Designing an antibody Fv against an Rha family transcriptional regulator

Target, an Rha family transcriptional regulator from Chengkuizengella sp. 2205SS18-9: MNQLVYIENNRVVTDSLTVAEVFNKAHDKVLRDIKNQMGKLEEAEEQEFNIANFGVIDYKDSRGRSQEKILLTEEAFTLIAFS

Starting Fv: VH: QVQLVQSGAEVKKPGSSVKVSCKASGGIFNKYPVGWVRQAPGQGLEWVGSVLPVFGIPNYARKFQGRVTITADKSSNIAYMELTSLRFEDTAVYYCARRGSVDEDDPEGGSPDIKTVWGQGTTVTVSS VL: QSALTQPPSASGSPGQSVTISCTGTYNDVEGSDYISWYQQHAGKVPKLMIFEDSKRPSGVPDRFSGSKSGNTASLTVSGLQAEDEADYYCSSFGSGDDLRVFGGGTKLTVL

Co-folded model of the target and the binder:
């Protein structure tokens, strides 16, 4: 998958799996990076950004196990990409 | 600590619709899915579907596809489940549920599919 | 629809151990899916007892334990007490994002 962003429910989003694929990183590392940024936003008292720009949902991985992935707005991805 | 409070009992006729609400408080609403589970009298638990409030993305169990609409109002922290074309067998207690942790790094229960917080249930009775 | 098969009932005397089984198809238990267990007392909401096959949420006594071997997950209640009398449901991840499947439930009776 070469497309970083896509339309979901009439919104432009990306997710941690797509980011991992596009940047050739392990999904666990992408998740950790995203969660670290969310933590930094909490420390900076930027909770409105956290609430509006990140969503966590389950998916079934290639082994069939439930795992989490994080959905992001373009704004949130921009923040993650420069970290 | 997240708490979920549901709307009151409903009595409906066959063929009509019902919309049950689930108001969340004491935690982050938008980020995690709100799930819906029903339980008919004397029966087991049955998954209906969910919504991820931040983006409004629903997921429905196949049995309910076409009859259920699950939505969320981010400004009021309320999730809704609407079931249409009601049948007698839709008589059940309908629960909303989600994970209870507010900590993203190591939440109790691990993944978002862990339902540690449940609403009190809404009894929907379909009767003529 | 339930792809997870549980016995409809189980029983034991106070102080004994009881094991409740949850058997799935190849794709629901053995190869892939984490299993959760929920306890439901009559007239009450379900309570999560076990997640990720064997982990306990904070506040759940360690006499509740979970395991998985092959196609079968098991909930074991040791040191059985009267308040353990309840319905128990296993649950796994379904087909598609954020979907769940429940077993048919097991009524545990304390004799």
């Amino acid at each position: 998958m070469n497309q970083l962003v896509y339309i979901e429910n009439n919104r432009v989003v990306t997710d941690s799996l797509t980011v991992a694929e596009v940047f050739n990183k392990a999904h666990d590392k992408v998740l950790r990076d995203i969660k670290n940024q969310m933590g930094k936003l909490e420390e900076a008292e930027e909770q409105e950004f956290n609430i509006a720009n990140f969503g966590v949902i389950d998916y079934k991985d290639s082994r069939g196990r439930s795992q989490e992935k994080i959905l992001l707005t373009e704004e949130a991805f921009t923040l993650i990409a420069f970290s | 600590q997240v708490q979920l409070v549901q709307s009151g009992a409903e009595v409906k006729k066959p063929g009509s619709s019902v919309k049950v609400s689930c108001k969340a408080s004491g935690g982050i609403f938008n980020k995690y899915p709100v799930g819906w589970v029903r339980q008919a009298p004397g029966q087991g638990l049955e998954w209906v579907g969910s919504v991820l409030p931040v983006f409004g993305i629903p997921n429905y169990a196949r049995k309910f596809q076409g009859r259920v609409t699950i939505t969320a109002d981010k400004s009021s922290n309320i999730a809704y489940m609407e079931l249409t074309s009601l049948r007698f067998e839709d008589t059940a207690v309908y629960y909303c549920a989600r994970r209870g942790s507010v900590d993203e790094d190591d939440p109790e229960g691990g993944s978002p599919d862990i339902k540690t917080v449940w609403g009190q249930g809404t009894t929907v009775t379909v009767s003529s | 629809q339930s792809a997870l098969t549980q016995p409809p009932s189980a029983s034991g005397s106070p102080g004994q151990s009881v094991t409740i089984s949850c058997t799935g198809t190849y794709n629901d238990v053995e190869g892939s899916d984490y299993i959760s267990w929920y306890q439901q007392h009559a007239g009450k909401v379900p309570k999560l007892m076990i997640f990720e096959d064997s982990k306990r949420p904070s506040g759940v006594p360690d006499r509740f334990s979970g395991s998985k071997s092959g196609n079968t997950a098991s909930l074991t209640v040791s040191g059985l007490q009267a308040e353990d009398e309840a319905d128990y449901y296993c649950s796994s991840f379904g087909s598609g994002d954020d979907l769940r499947v429940f077993g048919g439930g097991t009524k545990l009776t304390v004799l």

The site centered on target strand residues F54 to K60. The heavy chain covered target I51, V56 and L71 and made a salt bridge to E68, while the light chain met target K60, R65 and S66. Numbering runs sequentially along each chain and follows no antibody scheme. Nothing was measured at the bench: all structures and effects on binding were computed.

Trial 1 combined heavy-chain I57F with light-chain D98N, and as a result predicted affinity increased over the start. Heavy-chain I57 had only grazed target L71, whereas the larger ring lay against E8, N9, R11 and L71. Light-chain N98 came within reach of target I57 and D58, where shedding a negative charge may have helped. Either swap could explain the gain, and both entered the current lead.

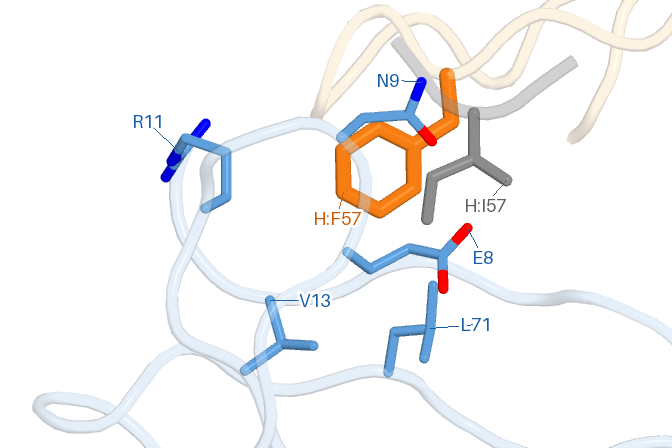
Heavy-chain I57F, with the old side chain in gray, the new one in orange, and target E8, N9, R11, V13 and L71 in blue. Here and below, any dashes link polar atoms that lie close in one sampled model; the description keeps to bonds found in a majority of the models.

In trial 2, the heavy-chain N30R and L52S variant was predicted to bind far worse. N30 had rested on target I51, and L52 on target G55 and I57, but the variant could not be placed reliably. Serine may have given up needed hydrophobic bulk, or arginine may have fitted poorly. Both swaps were dropped.

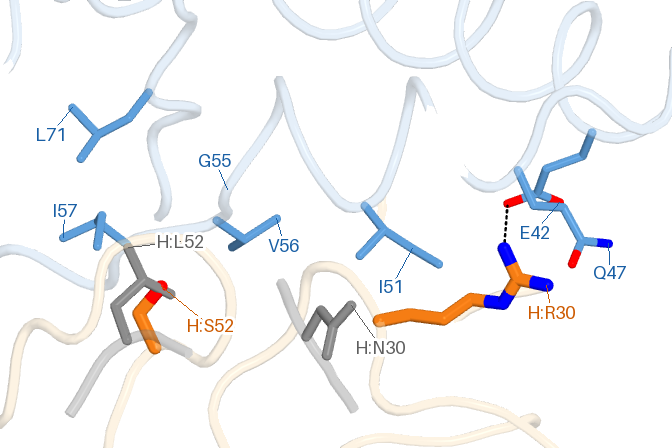
Heavy-chain N30R and L52S, with target residues including I51, G55 and I57.

For heavy-chain K31I in trial 3, the computed verdict on binding was favorable. This CDR-H1 position kept its backbone hydrogen bond to target V56, while its packing moved from target M38 to F54. Such nonpolar surroundings probably suited isoleucine better than a charged lysine. The swap joined the current lead.

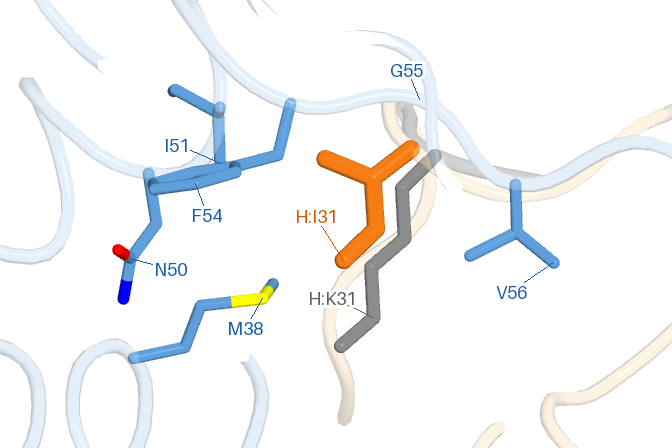
Heavy-chain K31I among target M38, N50, I51, F54, G55 and V56.

Trial 4, with heavy-chain N30S, G109S and I114Y plus light-chain F93L, amounted to a predicted improvement. Heavy-chain S30 hydrogen-bonded to the backbone of target I51, where asparagine had only packed. Light-chain L93 retained the contacts to target K60 and S66 and added packing along D58, Y59 and K60. The two CDR-H3 positions had no lasting contact before or after. No swap could be credited alone, and all four were kept.

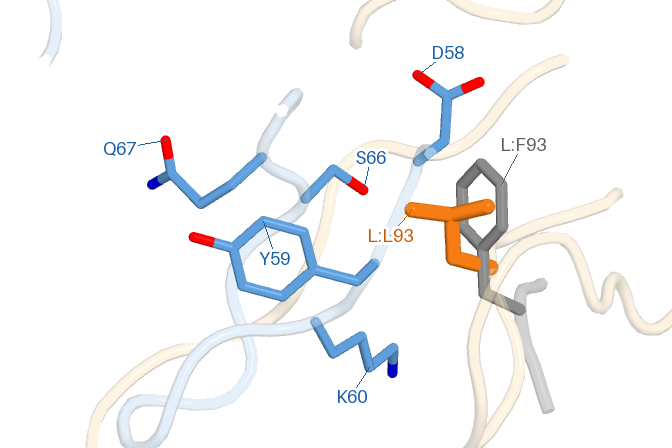
Light-chain F93L beside target D58, Y59, K60, S66 and Q67.

Swapping in light-chain L99A in trial 5 left an Fv expected to bind about as well as the current lead. Neither side chain engaged the target, which may be why shortening it mattered little. The swap was not kept.

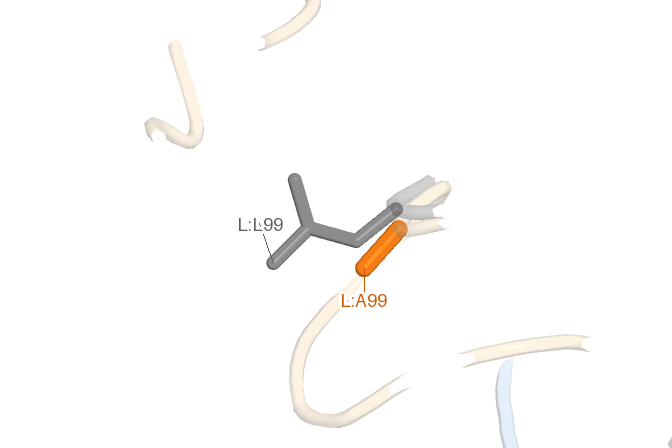
Light-chain L99A, with no target residue near enough to show.

Trial 6 paired heavy-chain F55M with light-chain N27Y, and predicted affinity fell sharply. The heavy-chain F55 ring had covered target V13, L71 and T73. In a shifted pose, methionine kept only L71 of these and reached target N9 and R11. Light-chain Y27 engaged target K60, while light-chain D33 lost its salt bridge there. Either disturbance could have been costly, and neither swap was retained.

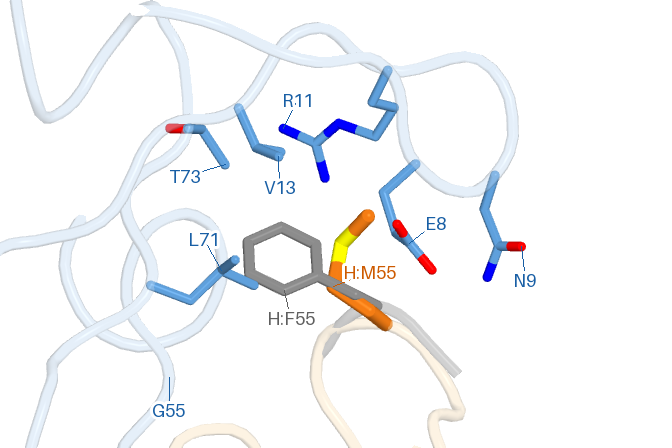
Heavy-chain F55M, with target residues including N9, R11, V13, L71 and T73.

The trial 7 variant, heavy-chain L52M with light-chain D97G, was modelled as binding much worse. Both original residues had leaned on target I57, and the leucine also on G55. Weaker packing along that strand was a possible cause, but no dependable complex emerged to check it. The current lead stood.

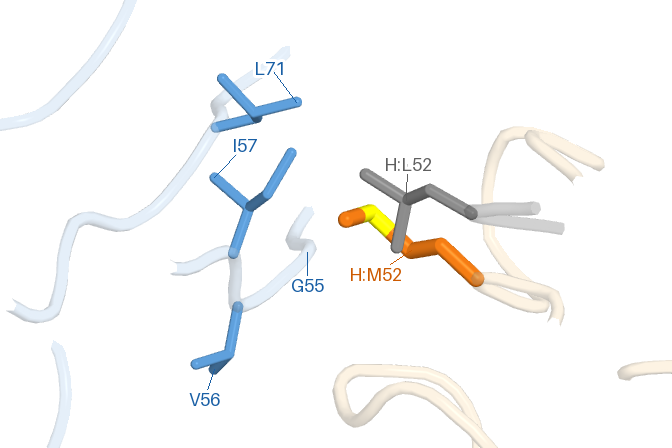
Heavy-chain L52M near target G55, V56, I57 and L71.

For heavy-chain I28P and P112G in trial 8, the predicted binding verdict was neutral. Position 28 loosened its contact with target I51, as did position 112 with target D58, while heavy-chain V102 picked up target M38. The weakened contacts were apparently minor or compensated. The pair was not carried forward.

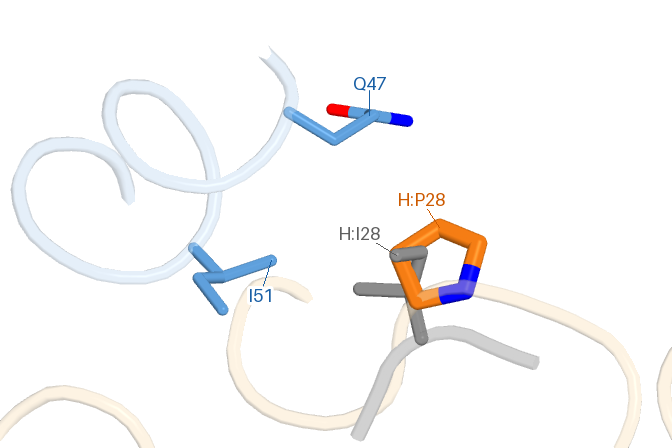
Heavy-chain I28P beside target Q47 and I51.

Trial 9, heavy-chain S30G with light-chain V29T, was a predicted setback. Glycine lost serine's hydrogen bond to the target I51 backbone, and threonine lost valine's faint contact with target R63. The missing bond or a more flexible loop may have contributed, although trial 1 had improved despite losing a similar bond. Both swaps were discarded.

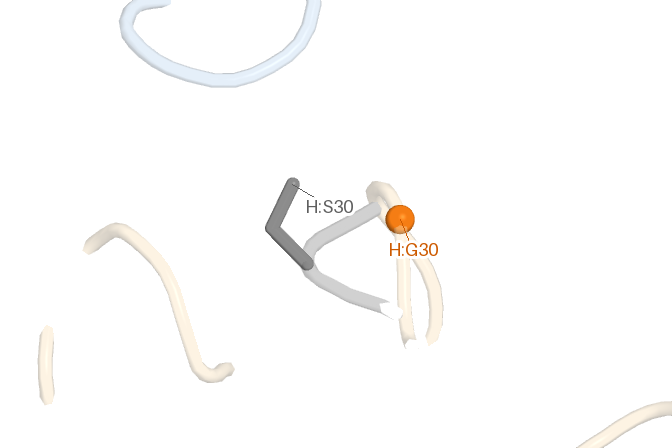
Heavy-chain S30G, with the old binder overlaid on the new pose and no target residue in range.

Introducing heavy-chain Y32R and P33L in trial 10 left a far weaker predicted binder. R32 stayed on target V56 and added a salt bridge to target E68, but position 33 moved from target V56 to I57, and heavy-chain R99 also left V56. The new charge pair apparently could not offset the disturbed packing, and the current lead was unchanged.

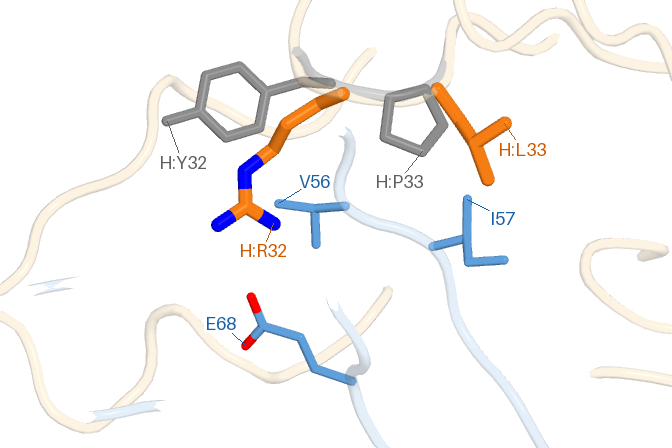
Heavy-chain Y32R and P33L with target V56, I57 and E68.

As a result of heavy-chain S101D in trial 11, computed affinity dropped steeply. Neither residue held a steady target contact, but nearby heavy-chain R99 lost its packing on target V56 and its salt bridge to D58. The added carboxylate may have drawn that arginine away or been unwelcome near the target's acidic residues. Serine stayed.

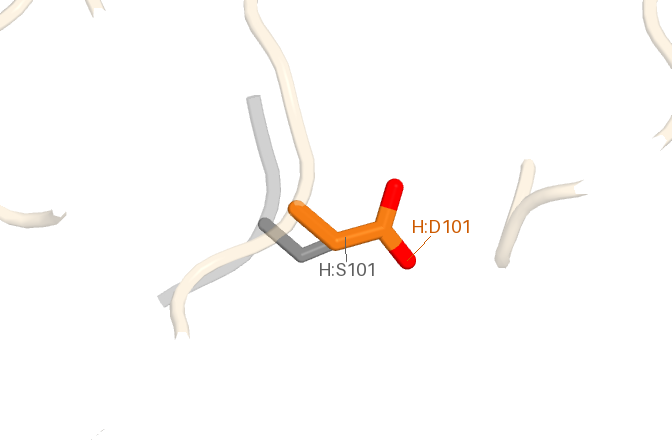
Heavy-chain S101D, with no target residue close enough to draw.

In trial 12, the heavy-chain I28V, Y32L, P33N and R99P variant was expected to bind far worse. I28 had touched target I51, the other three had surrounded target V56, and R99 had also paired with target D58. The variant had no trustworthy placement. Losing that charge and packing together was a plausible cause, and none of the swaps was kept.

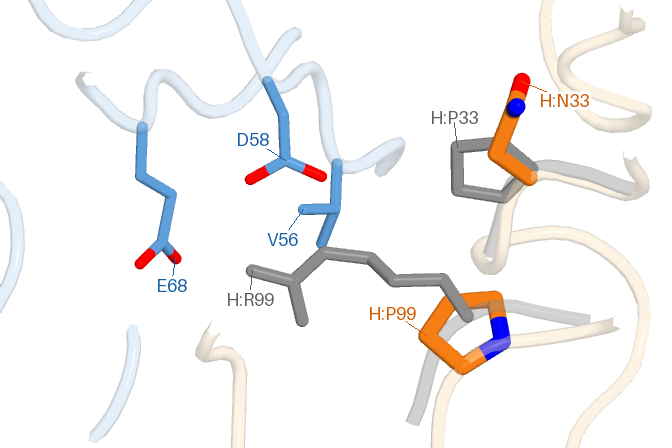
Heavy-chain R99P and P33N, overlaid on the earlier design's pose, with target V56, D58 and E68.

For heavy-chain I31Q and L52F in trial 13, the modelled verdict on binding was strongly unfavorable. I31 had nestled against target M38, N50 and I51, and L52 against target G55 and I57. The new contacts were uncertain, but glutamine may have been too polar or phenylalanine too bulky. The current lead remained.

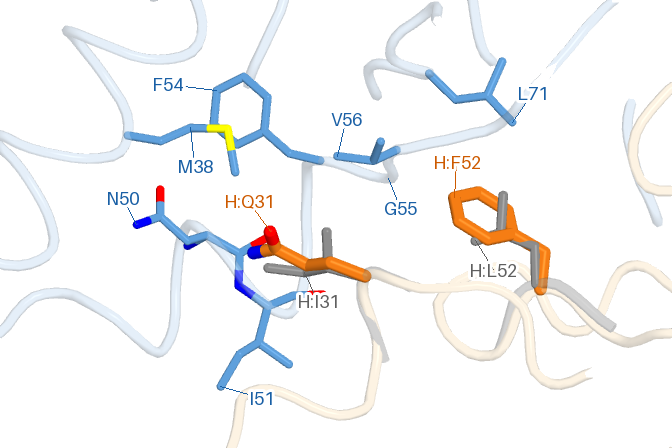
Heavy-chain I31Q and L52F, with target residues including M38, N50, I51 and G55.

Trial 14, heavy-chain S30G and F55Y, came out as a large predicted setback. Glycine again lost the hydrogen bond to target I51. Tyrosine kept target V13 and reached R11 but left L71 and T73, perhaps because its hydroxyl fitted that largely nonpolar patch poorly. Light-chain packing on target I57 and Y59 also disappeared. The pair was dropped.

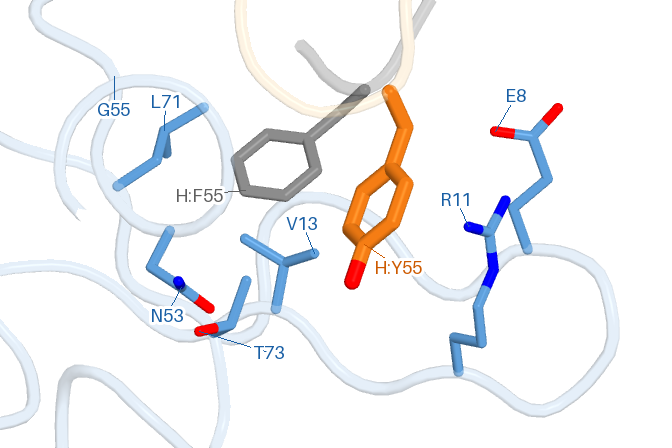
Heavy-chain F55Y, with target residues including R11, V13, L71 and T73.

Swapping in heavy-chain P33S and V54P in trial 15 gave an Fv predicted to bind much more weakly. P33 had sat on target V56, and V54 on target A52. The variant settled into no credible pose. Removing one proline and adding another could have reshaped CDR-H1 and CDR-H2, and neither change was adopted.

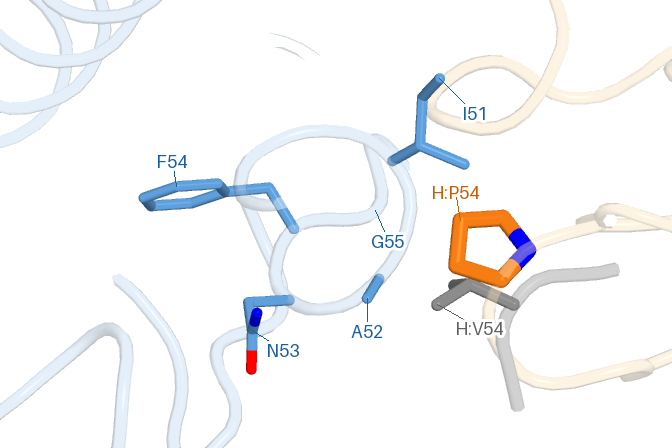
Heavy-chain V54P alongside target I51 through G55.

With light-chain D33N in trial 16, predicted affinity held. Asparagine gave up the salt bridge to target K60, kept a hydrogen bond to S66 and added a backbone bond to G64. Light-chain Y34 also engaged target S66, so the charge pair seemed replaceable by neutral contacts. The current lead kept aspartate.

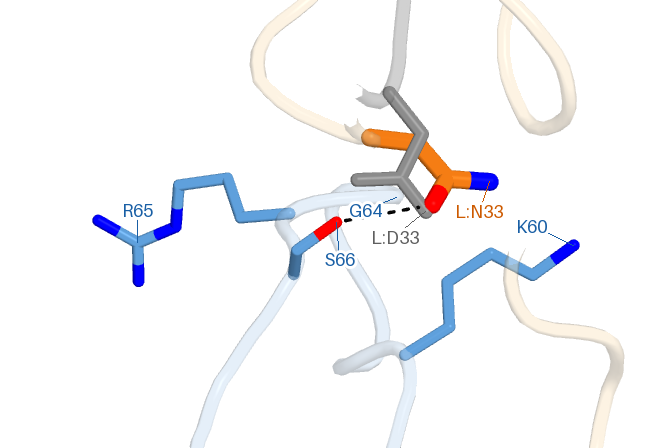
Light-chain D33N with target K60, G64, R65 and S66.

The trial 17 variant, heavy-chain T116M with light-chain S32D, was predicted to bind better. Light-chain S32 had only brushed target R65, whereas D32 hydrogen-bonded through its backbone to target S66. Light-chain Y34 also bonded to S66, while light-chain D33 lost its bonds there. This suggested a repositioned CDR-L1, although heavy-chain position 116, with no steady contact in either form, could have acted indirectly. Both swaps entered the current lead.

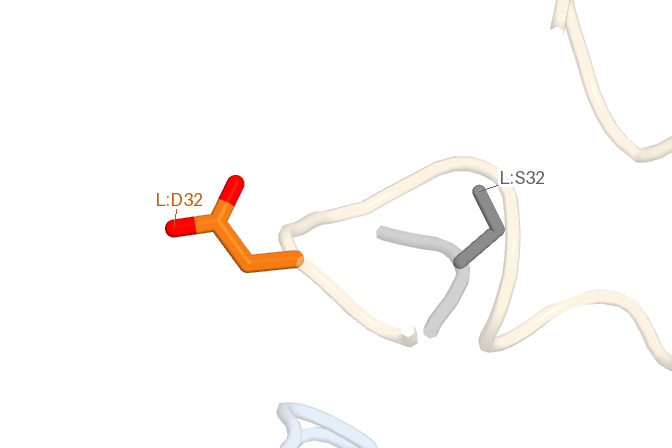
Light-chain S32D, with the old binder superposed on the new pose and no target residue near enough to draw.

For light-chain G96S and N98R in trial 18, the computed binding verdict was heavily unfavorable. N98 had packed against target I57 and hydrogen-bonded to the D58 backbone, while G96 had skimmed target D58 and Y59. Neither replacement held a contact, perhaps because larger side chains kept CDR-L3 from lying along the strand. Both were discarded.

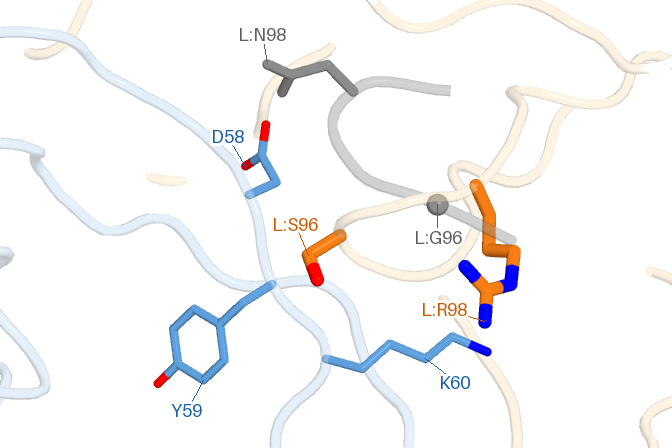
Light-chain N98R and G96S near target D58, Y59 and K60, with the old binder overlaid on the new pose.

The best design overall came from trial 17, with a confidently modelled interface and far better predicted binding than the start. It carried heavy-chain N30S, K31I, I57F, G109S, I114Y and T116M, and light-chain S32D, F93L and D98N.

Final Fv: VH: QVQLVQSGAEVKKPGSSVKVSCKASGGIFSIYPVGWVRQAPGQGLEWVGSVLPVFGFPNYARKFQGRVTITADKSSNIAYMELTSLRFEDTAVYYCARRGSVDEDDPESGSPDYKMVWGQGTTVTVSS VL: QSALTQPPSASGSPGQSVTISCTGTYNDVEGDDYISWYQQHAGKVPKLMIFEDSKRPSGVPDRFSGSKSGNTASLTVSGLQAEDEADYYCSSLGSGDNLRVFGGGTKLTVL

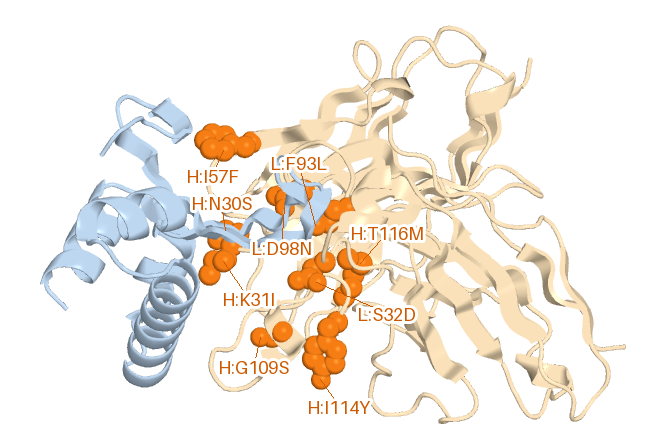
The final complex, with the target in pale blue, the binder in pale orange and side chains that differ from the start as orange spheres.

The predictions favored hydrophobic cover over the target strand around V56 and the patches beside it. Isoleucine at heavy-chain 31, near target M38 and I51, was the only gain isolated to one swap. The favored design also had heavy-chain Y32 and P33 on target V56, heavy-chain L52 on target G55 and I57, and phenylalanines at heavy-chain 55 and 57 around target L71.

Among polar contacts, the predictions favored a positive heavy-chain R99 facing target D58 and E68, and a small hydrogen-bond donor at heavy-chain 30 for the target I51 backbone. Light-chain N98, L93 and D32 used their own backbones to bond to target D58, K60 and S66, respectively.

The predictions argued against an aspartate at heavy-chain 101, a glycine at heavy-chain 30, larger residues at light-chain 96 and 98, and replacing heavy-chain P33, L52 or F55, even with similar residues. Only the first of these was tested alone. The swaps tried at heavy-chain 28 and 112 and at light-chain 33 and 99 made little predicted difference.